# Side-chain replacements in a nanobody designed against a BolA family regulator

The target was a BolA family transcriptional regulator from the bacterial endosymbiont of Pedicinus badii.

Target sequence: MKEIVKKIKKNLQKKFFTKKVYISETLENLMIIVVSNYFENMSLLERQKNIYKVITGYITDKTIHSVSIKTYTLNEWKKQKNIE

Starting nanobody (VHH) sequence: QVQLVESGGGLVQPGGSLRLSCAASGIDISKSLVGWYRQAPGKQRELVARSATGGPPFYADSVKGRFTISRDNDKSTVYLQMNSLKPEDTAVYYCNIQSYYGSLDLEEFSWGQGTQVTVSS

Folding the sequences together gives this model.
């Protein structure tokens, strides 16, 4: 699990030009947060498709059961932090 | 240290053209998400054009067909060619560069003073 999470994080950081990739793991489930202006003017469906292009190969391995994905632009991320 | 310097703005008549330049230092633009944004007085900064390595460029609907983003990696420079300019294009234009090497940590330093574009008779 940890080796796969490191690979996923690095590939997402590279694809979306950002260090702000946060992955939480519980058993065989992952929660992935990606913060990048790559997603600006991109629908949630399009964002999901772009994330899955990176991670699909790792999910087809029986090691990961499910993935939850949250995406934010930098402005969206700042607004979310200010709400807490 | 990343520094961005926008230039090429000015006063033009409707229908005119301008080419904006963004000189970038301290960052490898060949591995970066590059973009042009604009902000008119009293409005939020908005994305105008974005280019990522390995993908087609994005343009806002309001500028599609009139503006072209490009880059010269050897000169570490990003360009915005603006044709058929309209009064609605009047704004301060900023470039932004985001990279894996601390793109979000550099966001505050990725916005320069900008370059003013004014489209008026």
């Amino acid at each position: 699990m940890k080796e796969i999470v490191k690979k996923i994080k690095k590939n997402l950081q590279k694809k979306f030009f950002t260090k702000k990739v946060y992955i939480s793991e519980t058993l065989e489930n992952l929660m992935i947060i990606v913060v990048s202006n790559y997603f600006e003017n991109m629908s949630l469906l399009e964002r999901q498709k772009n994330i899955y292009k990176v991670i699909t190969g790792y999910i087809t391995d029986k090691t990961i059961h499910s993935v939850s994905i949250k995406t934010y632009t930098l402005n969206e991320w700042k607004k979310q932090k200010n709400i807490e | 240290q990343v520094q961005l310097v926008e230039s090429g703005g000015g006063l033009v008549q409707p229908g005119g053209s301008l080419r904006l330049s963004c000189a970038a230092s301290g960052i490898d633009i060949s591995k970066s998400l590059v973009g042009w944004y604009r902000q008119a007085p009293g409005k939020q900064r908005e994305l105008v054009a974005r280019s990522a390595t390995g993908g087609p460029p994005f343009y806002a609907d309001s500028v599609k067909g009139r503006f072209t983003i490009s880059r010269d990696n050897d000169k570490s420079t990003v360009y915005l060619q603006m044709n058929s300019l309209k009064p609605e294009d009047t704004a301060v234009y900023y470039c932004n560069i985001q990279s894996y090497y601390g793109s979000l940590d550099l966001e505050e330093f990725s916005w320069g003073q900008g370059t003013q574009v004014t489209v008026s008779s």

The site comprised two target loops, Phe17–Lys20 and Glu40–Met42, with neighbouring helix and strand residues. In the starting binder, Gln98 of CDR3 hydrogen-bonded to target Ser36 and the backbone of target Phe16, Phe17 and Asn37. Binder Leu33 (CDR1) and Ala52 (CDR2) lay against target Phe17, while binder Arg50 (CDR2) and framework residues Tyr37 and Leu47 met target Glu40.

All structures and binding effects described here were predicted by computation, and none was measured experimentally. Each variant was compared with the incumbent, the best design up to that point. Numbering is sequential along each chain and follows no antibody scheme.

## Variant 1

Q98W + S99H + L104W, all in CDR3, was predicted to bind worse than the starting design, which remained the incumbent. The variant could not be placed reliably on the target. A bulky indole cannot reproduce the amide hydrogen bonds of binder Gln98, a plausible cause given that binder Ser99 had only grazed the target and Leu104 had made no lasting contact.

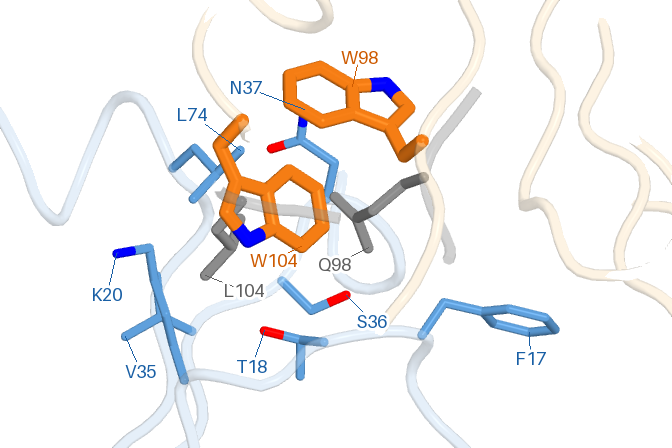
Q98W + L104W near target Phe17, Ser36 and Asn37, with old side chains in gray, new ones in orange and target residues in blue. Dashes in these pictures mark polar contacts in a single prediction; only those that persist from model to model count as bonds in the text.

## Variant 2

Predicted affinity increased with F58Y + F109E, and this variant became the incumbent. In CDR2, Tyr58 preserved the ring contact with target Asn41 and added a hydrogen bond to it. In CDR3, where Phe109 had lacked a partner, Glu109 hydrogen-bonded to target Asn37 and rested against target Leu74. Binder Glu108 also reached target Lys20. Both replacements offered polar groups to target amides, so either could have helped.

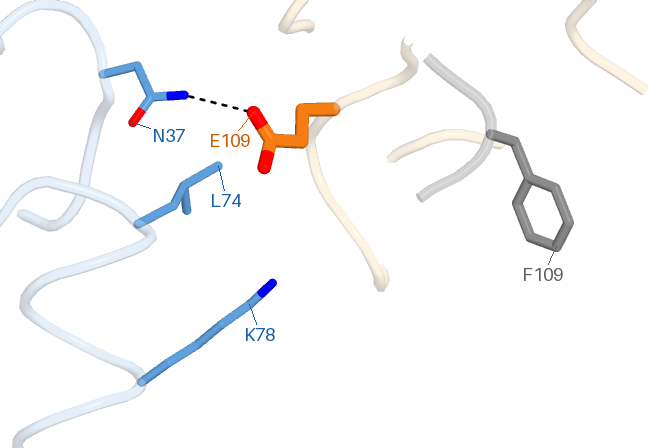
F109E near target Asn37, Leu74 and Lys78, with the old binder superposed on the new pose.

## Variant 3

Y100S + Y101N + D105S left predicted binding essentially unchanged, and the incumbent was kept. Binder Ser100 still touched target Phe17 and Thr18 but lacked the tyrosine's contacts with target Gln13 and Lys19 and its backbone hydrogen bond to Phe17. Binder positions 101 and 105 had little or no contact before or after. The contacts did not explain why the losses were tolerated.

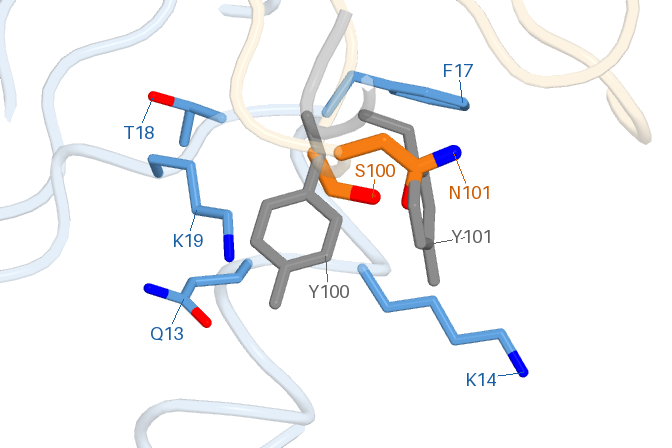
Y100S + Y101N beside target Gln13, Lys14, Phe17, Thr18 and Lys19.

## Variant 4

G102P + E107D + E108W was predicted to stabilize the complex and was carried forward. Previously unengaged CDR3 positions joined the interface: Pro102 met target Lys14, while Asp107 lay against target Thr18 and Lys19, hydrogen-bonded to the Lys19 backbone and formed a salt bridge with target Lys20. Binder Asp105 gained a backbone hydrogen bond with target Lys19.

In exchange, binder Trp108 gave up the glutamate's contacts with target Thr18 and Lys20, and binder Tyr37 and Glu109 lost their hydrogen bonds. The shorter acid and rigid proline may have fitted CDR3 to this lysine-rich surface, although neither was tested alone.

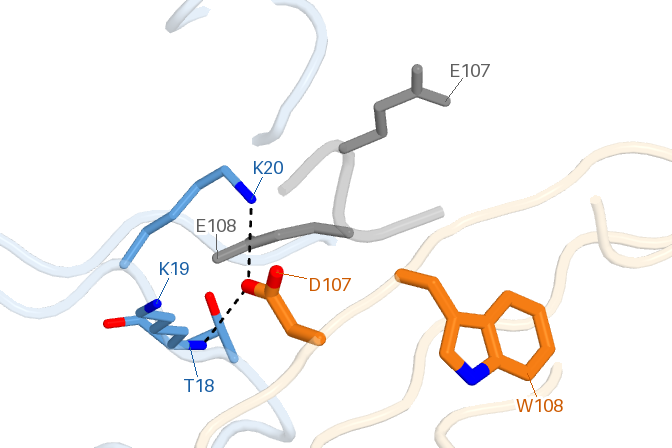
E107D + E108W near target Thr18, Lys19 and Lys20, with the old binder superposed on the new pose.

## Variant 5

With R50Y + Y100L + D105G, predicted binding was greatly reduced, so the incumbent stood. No dependable model of the complex emerged. The replacements removed the binder arginine that bonded to the backbone of target Glu40, the tyrosine that bonded to target Gln13, and the aspartate now paired with target Lys19. Their separate costs could not be resolved.

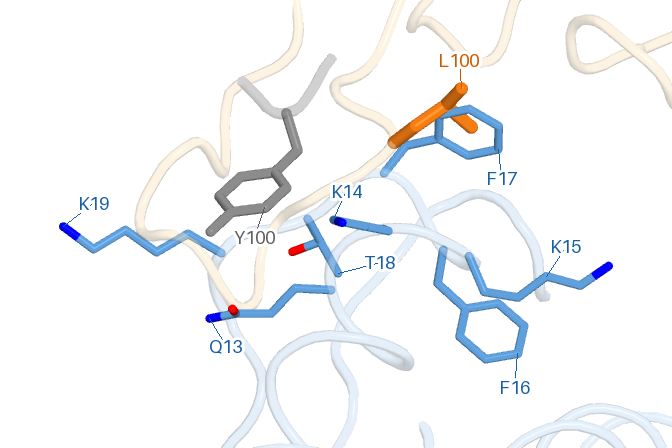
Y100L near target Gln13, Phe17 and Lys19, with the variant superposed on the incumbent's pose.

## Variant 6

P102D + D107Y + E109G was predicted to bind far worse and was discarded. None of the new residues held a contact, whereas their predecessors had engaged target Lys14, Thr18–Lys20 and Leu74. Binder Asp105 also parted from target Lys19, suggesting that this stretch of CDR3 worked as a unit. A restored hydrogen bond from binder Tyr37 to target Glu40 and contact between binder Trp108 and target Leu74 did not compensate.

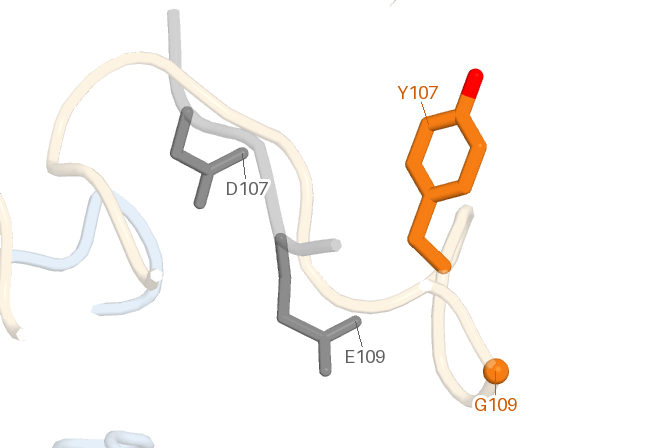
D107Y + E109G, with the old binder superposed on the new pose and no target residue near enough to draw.

## Variant 7

Predicted affinity decreased sharply for Y58D + S99G + D105Y, which was not retained. Its binding geometry was uncertain. Binder Asp58 lacked the ring that had covered target Asn41 and may have been repelled by nearby target Glu40. Binder Tyr105, being neutral, could not maintain the salt bridge to target Lys19.

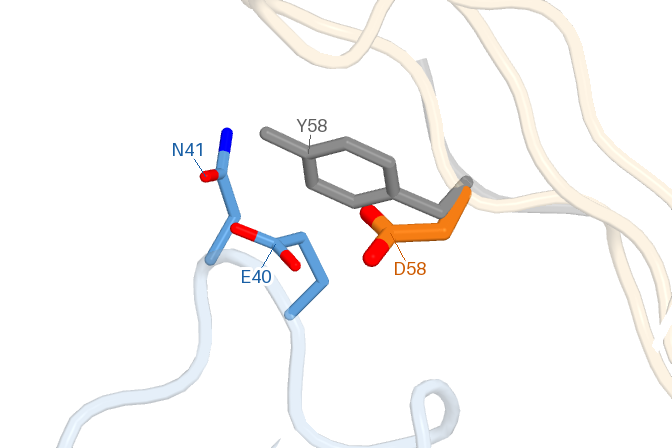
Y58D near target Glu40 and Asn41, with the variant superposed on the incumbent's pose.

## Variant 8

G54N + N96H + Y101D was predicted to bind better and became the incumbent. Where glycine had offered no side chain, Asn54 of CDR2 hydrogen-bonded to the backbone of target Lys15 and leaned on target Phe17. Binder His96 exchanged a hydrogen bond with target Asn37 for packing, and binder Tyr100 reached target Lys14, while binder Asp105 lost its packing against target Lys19.

Asn54 offered the most direct explanation but was not isolated. Binder Asp101 made no persistent contact, though its charge may have suited the target's lysines.

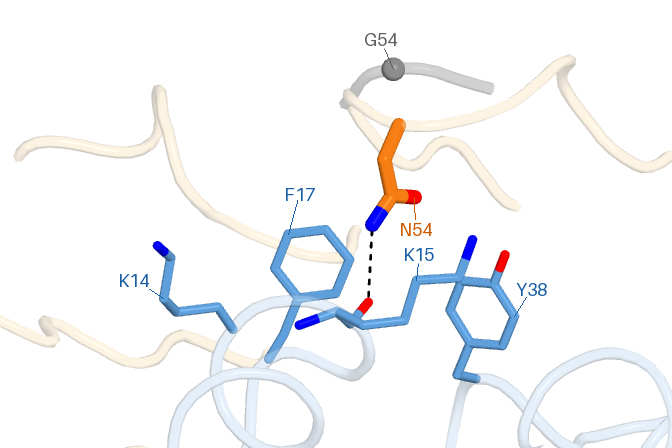
G54N beside target Lys14, Lys15, Phe17 and Tyr38.

## Variant 9

S32G + N54R + Y100I was predicted to destabilize the complex severely and was rejected. Binder Arg54 lost the asparagine's hold on target Lys15 and Phe17, perhaps being too long and too positive for this basic patch. Binder Ile100 stayed against target Phe17–Lys19 but reached neither target Gln13 nor Lys14. Binder Leu33, Pro102 and Asp105 also shed contacts, while position 32 remained peripheral.

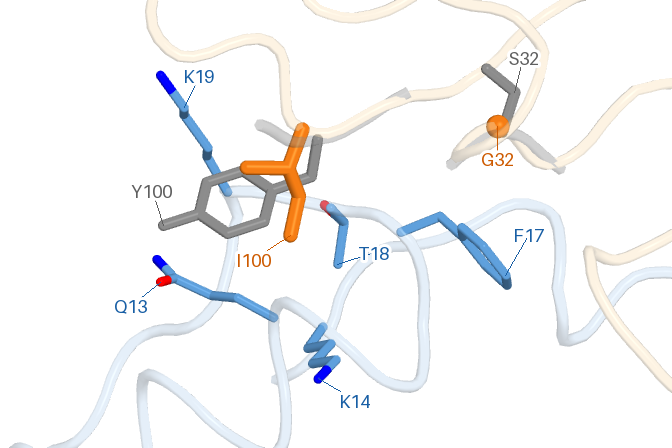
Y100I + S32G near target Gln13, Lys14, Phe17, Thr18 and Lys19.

## Variant 10

For R50Y + N54F, predicted binding was much reduced, leaving the incumbent in place. Binder Tyr50 hydrogen-bonded to the target backbone at Tyr38 instead of Glu40, and binder Phe54, with no polar side-chain group, found no steady partner. Binder His96 lost target Asn37, and binder Tyr100 and Pro102 lost target Lys14, suggesting that the new CDR2 rings disturbed the seating of CDR3.

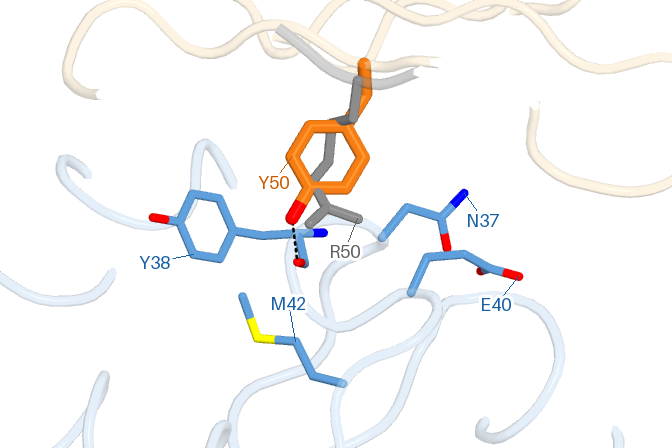
R50Y among target Asn37, Tyr38, Glu40 and Met42.

## Variant 11

N54G + P102G, a return to the starting glycines, decreased predicted affinity and was not adopted. Binder position 54 released target Lys15 and Phe17, and position 102 released target Lys14. With no other contact changes, this supported a contribution from Asn54, Pro102 or both, through direct contact or reduced loop flexibility.

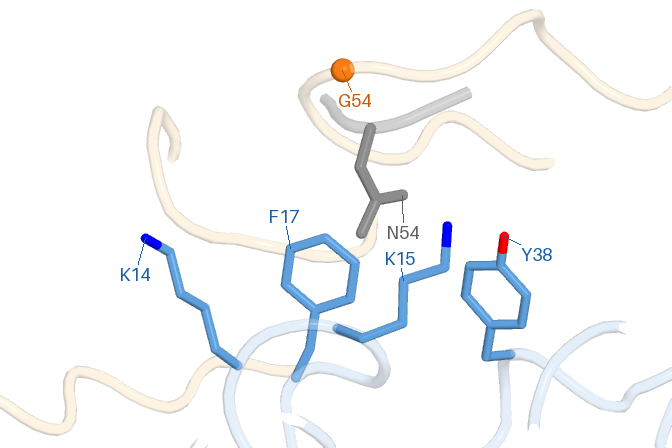
N54G beside target Lys14, Lys15, Phe17 and Tyr38.

## Variant 12

The incumbent was kept over Q98V + Y100Q + P102Y, which was predicted to bind far worse. The variant had no well-defined position on the target. Valine at binder position 98 could not supply glutamine's side-chain hydrogen bonds, echoing variant 1. However, binder Tyr100 and Pro102, which had both lain against target Lys14, were removed at the same time.

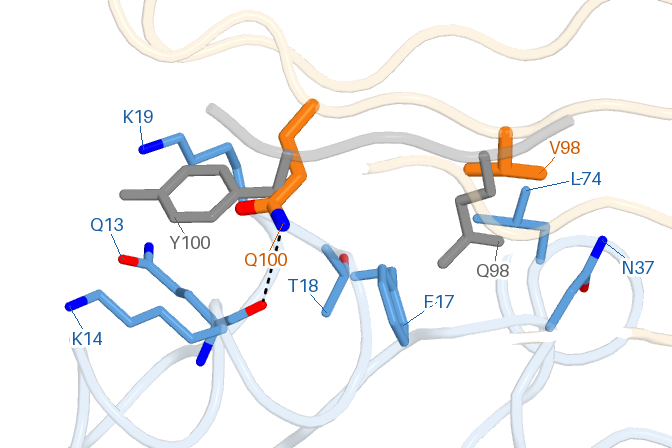
Y100Q + Q98V near target Gln13, Lys14, Phe17 and Asn37.

## Variant 13

R50H + D105N caused a large decrease in predicted affinity and was dropped. Binder His50, shorter than arginine, only brushed target Tyr38 and Glu40. Binder Asn105, similar to aspartate in shape but uncharged, lost both the salt bridge and the backbone hydrogen bond with target Lys19. CDR3 also lost contact with target Lys14, and binder Asp107 lost its bond to the Lys19 backbone. Reach and charge may both have mattered.

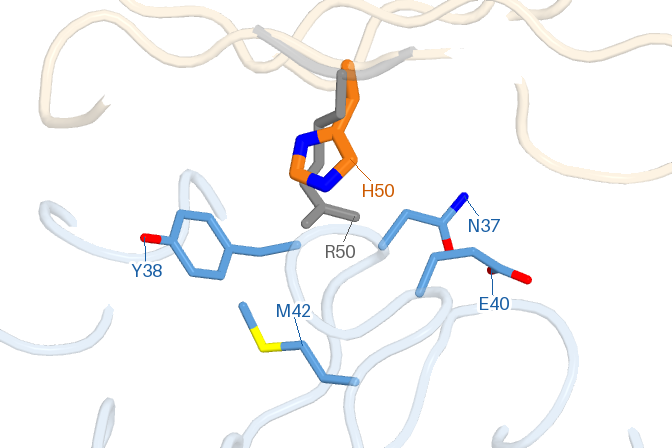
R50H among target Asn37, Tyr38, Glu40 and Met42.

## Variant 14

Predicted binding was reduced by L33V + Y100H, and the incumbent remained. Binder Val33 no longer reached target Asn37, while binder His100 lost the hydrogen bond to target Gln13 and contact with target Lys14. Although binder Tyr37 regained its bond to target Glu40, binder Gln98 lost those to the backbone of target Phe16 and Phe17. The larger original side chains may have helped to position this glutamine.

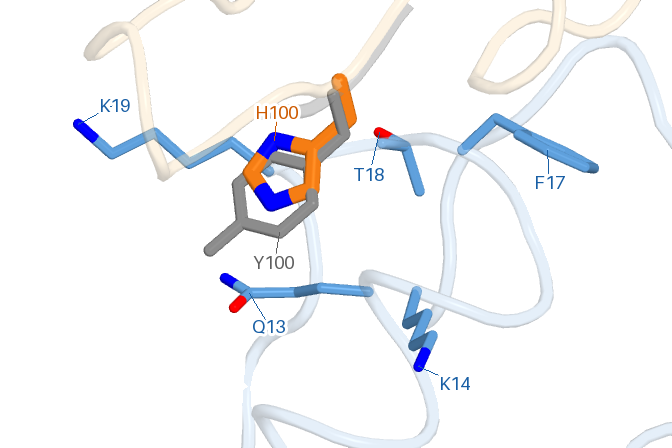
Y100H beside target Gln13, Lys14, Phe17, Thr18 and Lys19.

## Variant 15

S32G + N54T + D107Q was predicted to destabilize the complex and was set aside. Binder Thr54, though small and polar, did not reproduce the asparagine's contacts. Binder Gln107 still touched target Lys19 but lost the bond to its backbone and, being neutral, the salt bridge to target Lys20. Binder Tyr100 also lost its bond to target Gln13. Position 32 again only skimmed target Phe17, making the other replacements likelier causes.

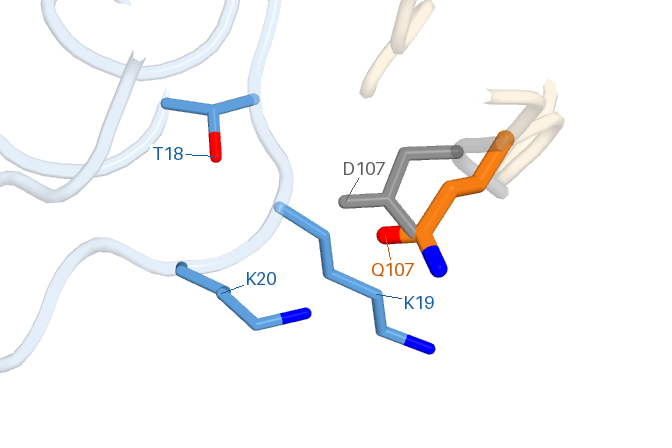
D107Q beside target Thr18, Lys19 and Lys20.

## Variant 16

With Y58G + D105Y + D107A, predicted affinity decreased steeply, and the incumbent was retained. The complex could not be modelled with confidence. The binder had lost the carboxylates that paired with target Lys19 and Lys20 as well as the ring against target Asn41, probably weakening its hold on both target loops.

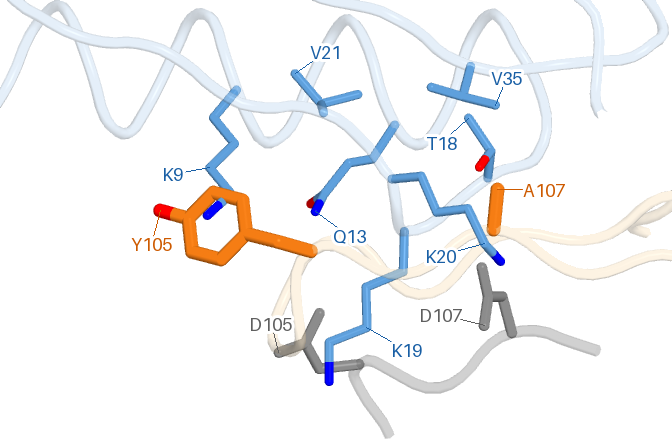
D105Y + D107A near target Thr18, Lys19 and Lys20, with the variant superposed on the incumbent's pose.

## Variant 17

L104R + E109Y was predicted to bind worse and was not carried forward. Binder position 104 remained unengaged, and Tyr109 lay against target Leu74 as glutamate had. Elsewhere, binder Gln98 and Tyr100 lost packing against target Ser36 and Lys14, respectively. Contacts at the replaced positions did not explain the result, although a less negative CDR3 may have suited the target's lysines less well.

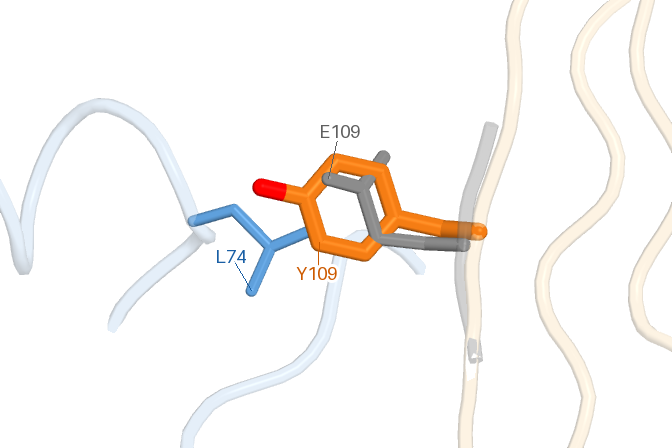
E109Y beside target Leu74.

## Variant 18

The CDR2 pair T53I + Y58H reduced predicted binding, so the incumbent stayed. Binder Ile53, like threonine, had only marginal contact with target Phe17. Binder His58 kept the hydrogen bond to target Asn41 but no longer packed against it, suggesting that the bond alone did not substitute for tyrosine. Binder Leu47 also lost target Asn41, and binder Tyr100 and Pro102 lost target Lys14.

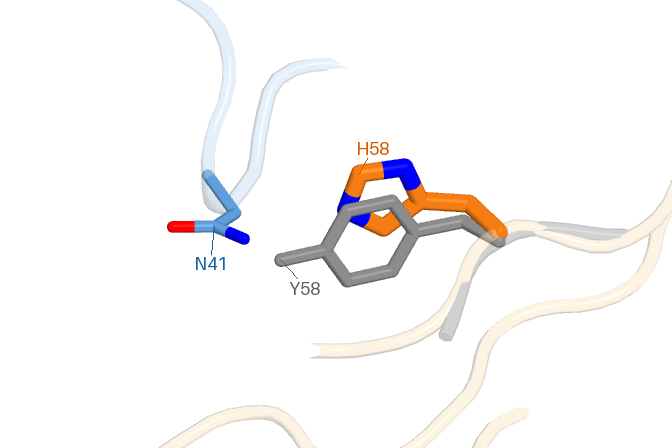
Y58H beside target Asn41.

## Variant 19

L33I + N54R + Y100N was predicted to bind much worse and was rejected. No trustworthy arrangement of the complex was obtained. As in variant 9, binder Arg54 introduced positive charge near target Lys14 and Lys15. The altered branching at binder position 33 and the missing ring at 100 may also have impaired packing around target Phe17.

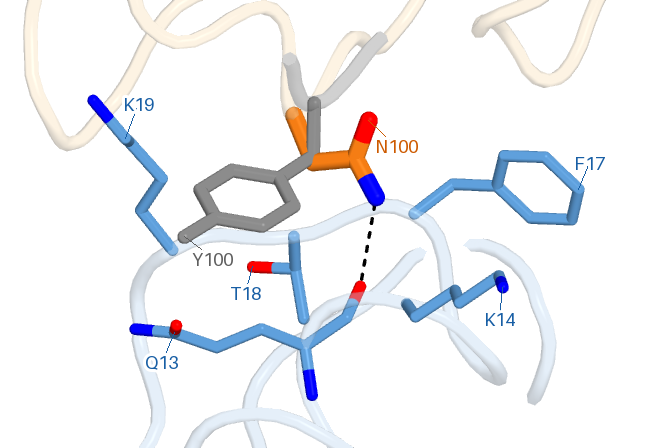
Y100N beside target Gln13, Lys14, Phe17, Thr18 and Lys19.

## The final design and the target's preferences

Variant 8 was the best design overall and was predicted to bind far better than the start. It carried G54N + F58Y + N96H + Y101D + G102P + E107D + E108W + F109E, and its interface was modelled with confidence.

Final sequence: QVQLVESGGGLVQPGGSLRLSCAASGIDISKSLVGWYRQAPGKQRELVARSATNGPPYYADSVKGRFTISRDNDKSTVYLQMNSLKPEDTAVYYCHIQSYDPSLDLDWESWGQGTQVTVSS

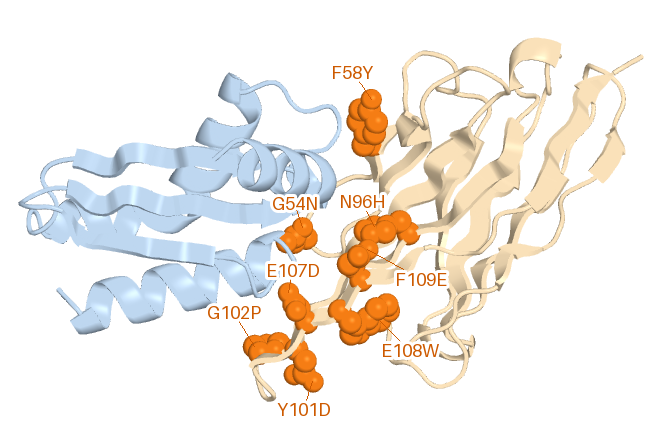
The final complex, with the target in pale blue, the binder in pale orange and side chains that differ from the start as orange spheres.

Because replacements were always combined, preferences at single positions remain inferences. The predictions favored binder side chains able to hydrogen-bond to the target backbone: Gln98 at target Phe16, Phe17 and Asn37, the long Arg50 at target Glu40, and the compact Asn54 at target Lys15. Around these, they favored hydrophobic Leu33 against target Phe17 and Tyr38, and Tyr58 offering both ring and hydroxyl to target Asn41.

They also favored an acidic CDR3, with Asp105 and Asp107 paired to target Lys19 and Lys20, and Pro102 against target Lys14. Binder Tyr100 made broad contact, although an early variant tolerated serine at both 100 and 105, before Asp105 had engaged the target.

The predictions argued against removing those acids from the final interface, adding positive charge near the target's lysines, shrinking binder residue 58, or exchanging the backbone-binding side chains for ones of different reach or hydrogen-bonding capacity.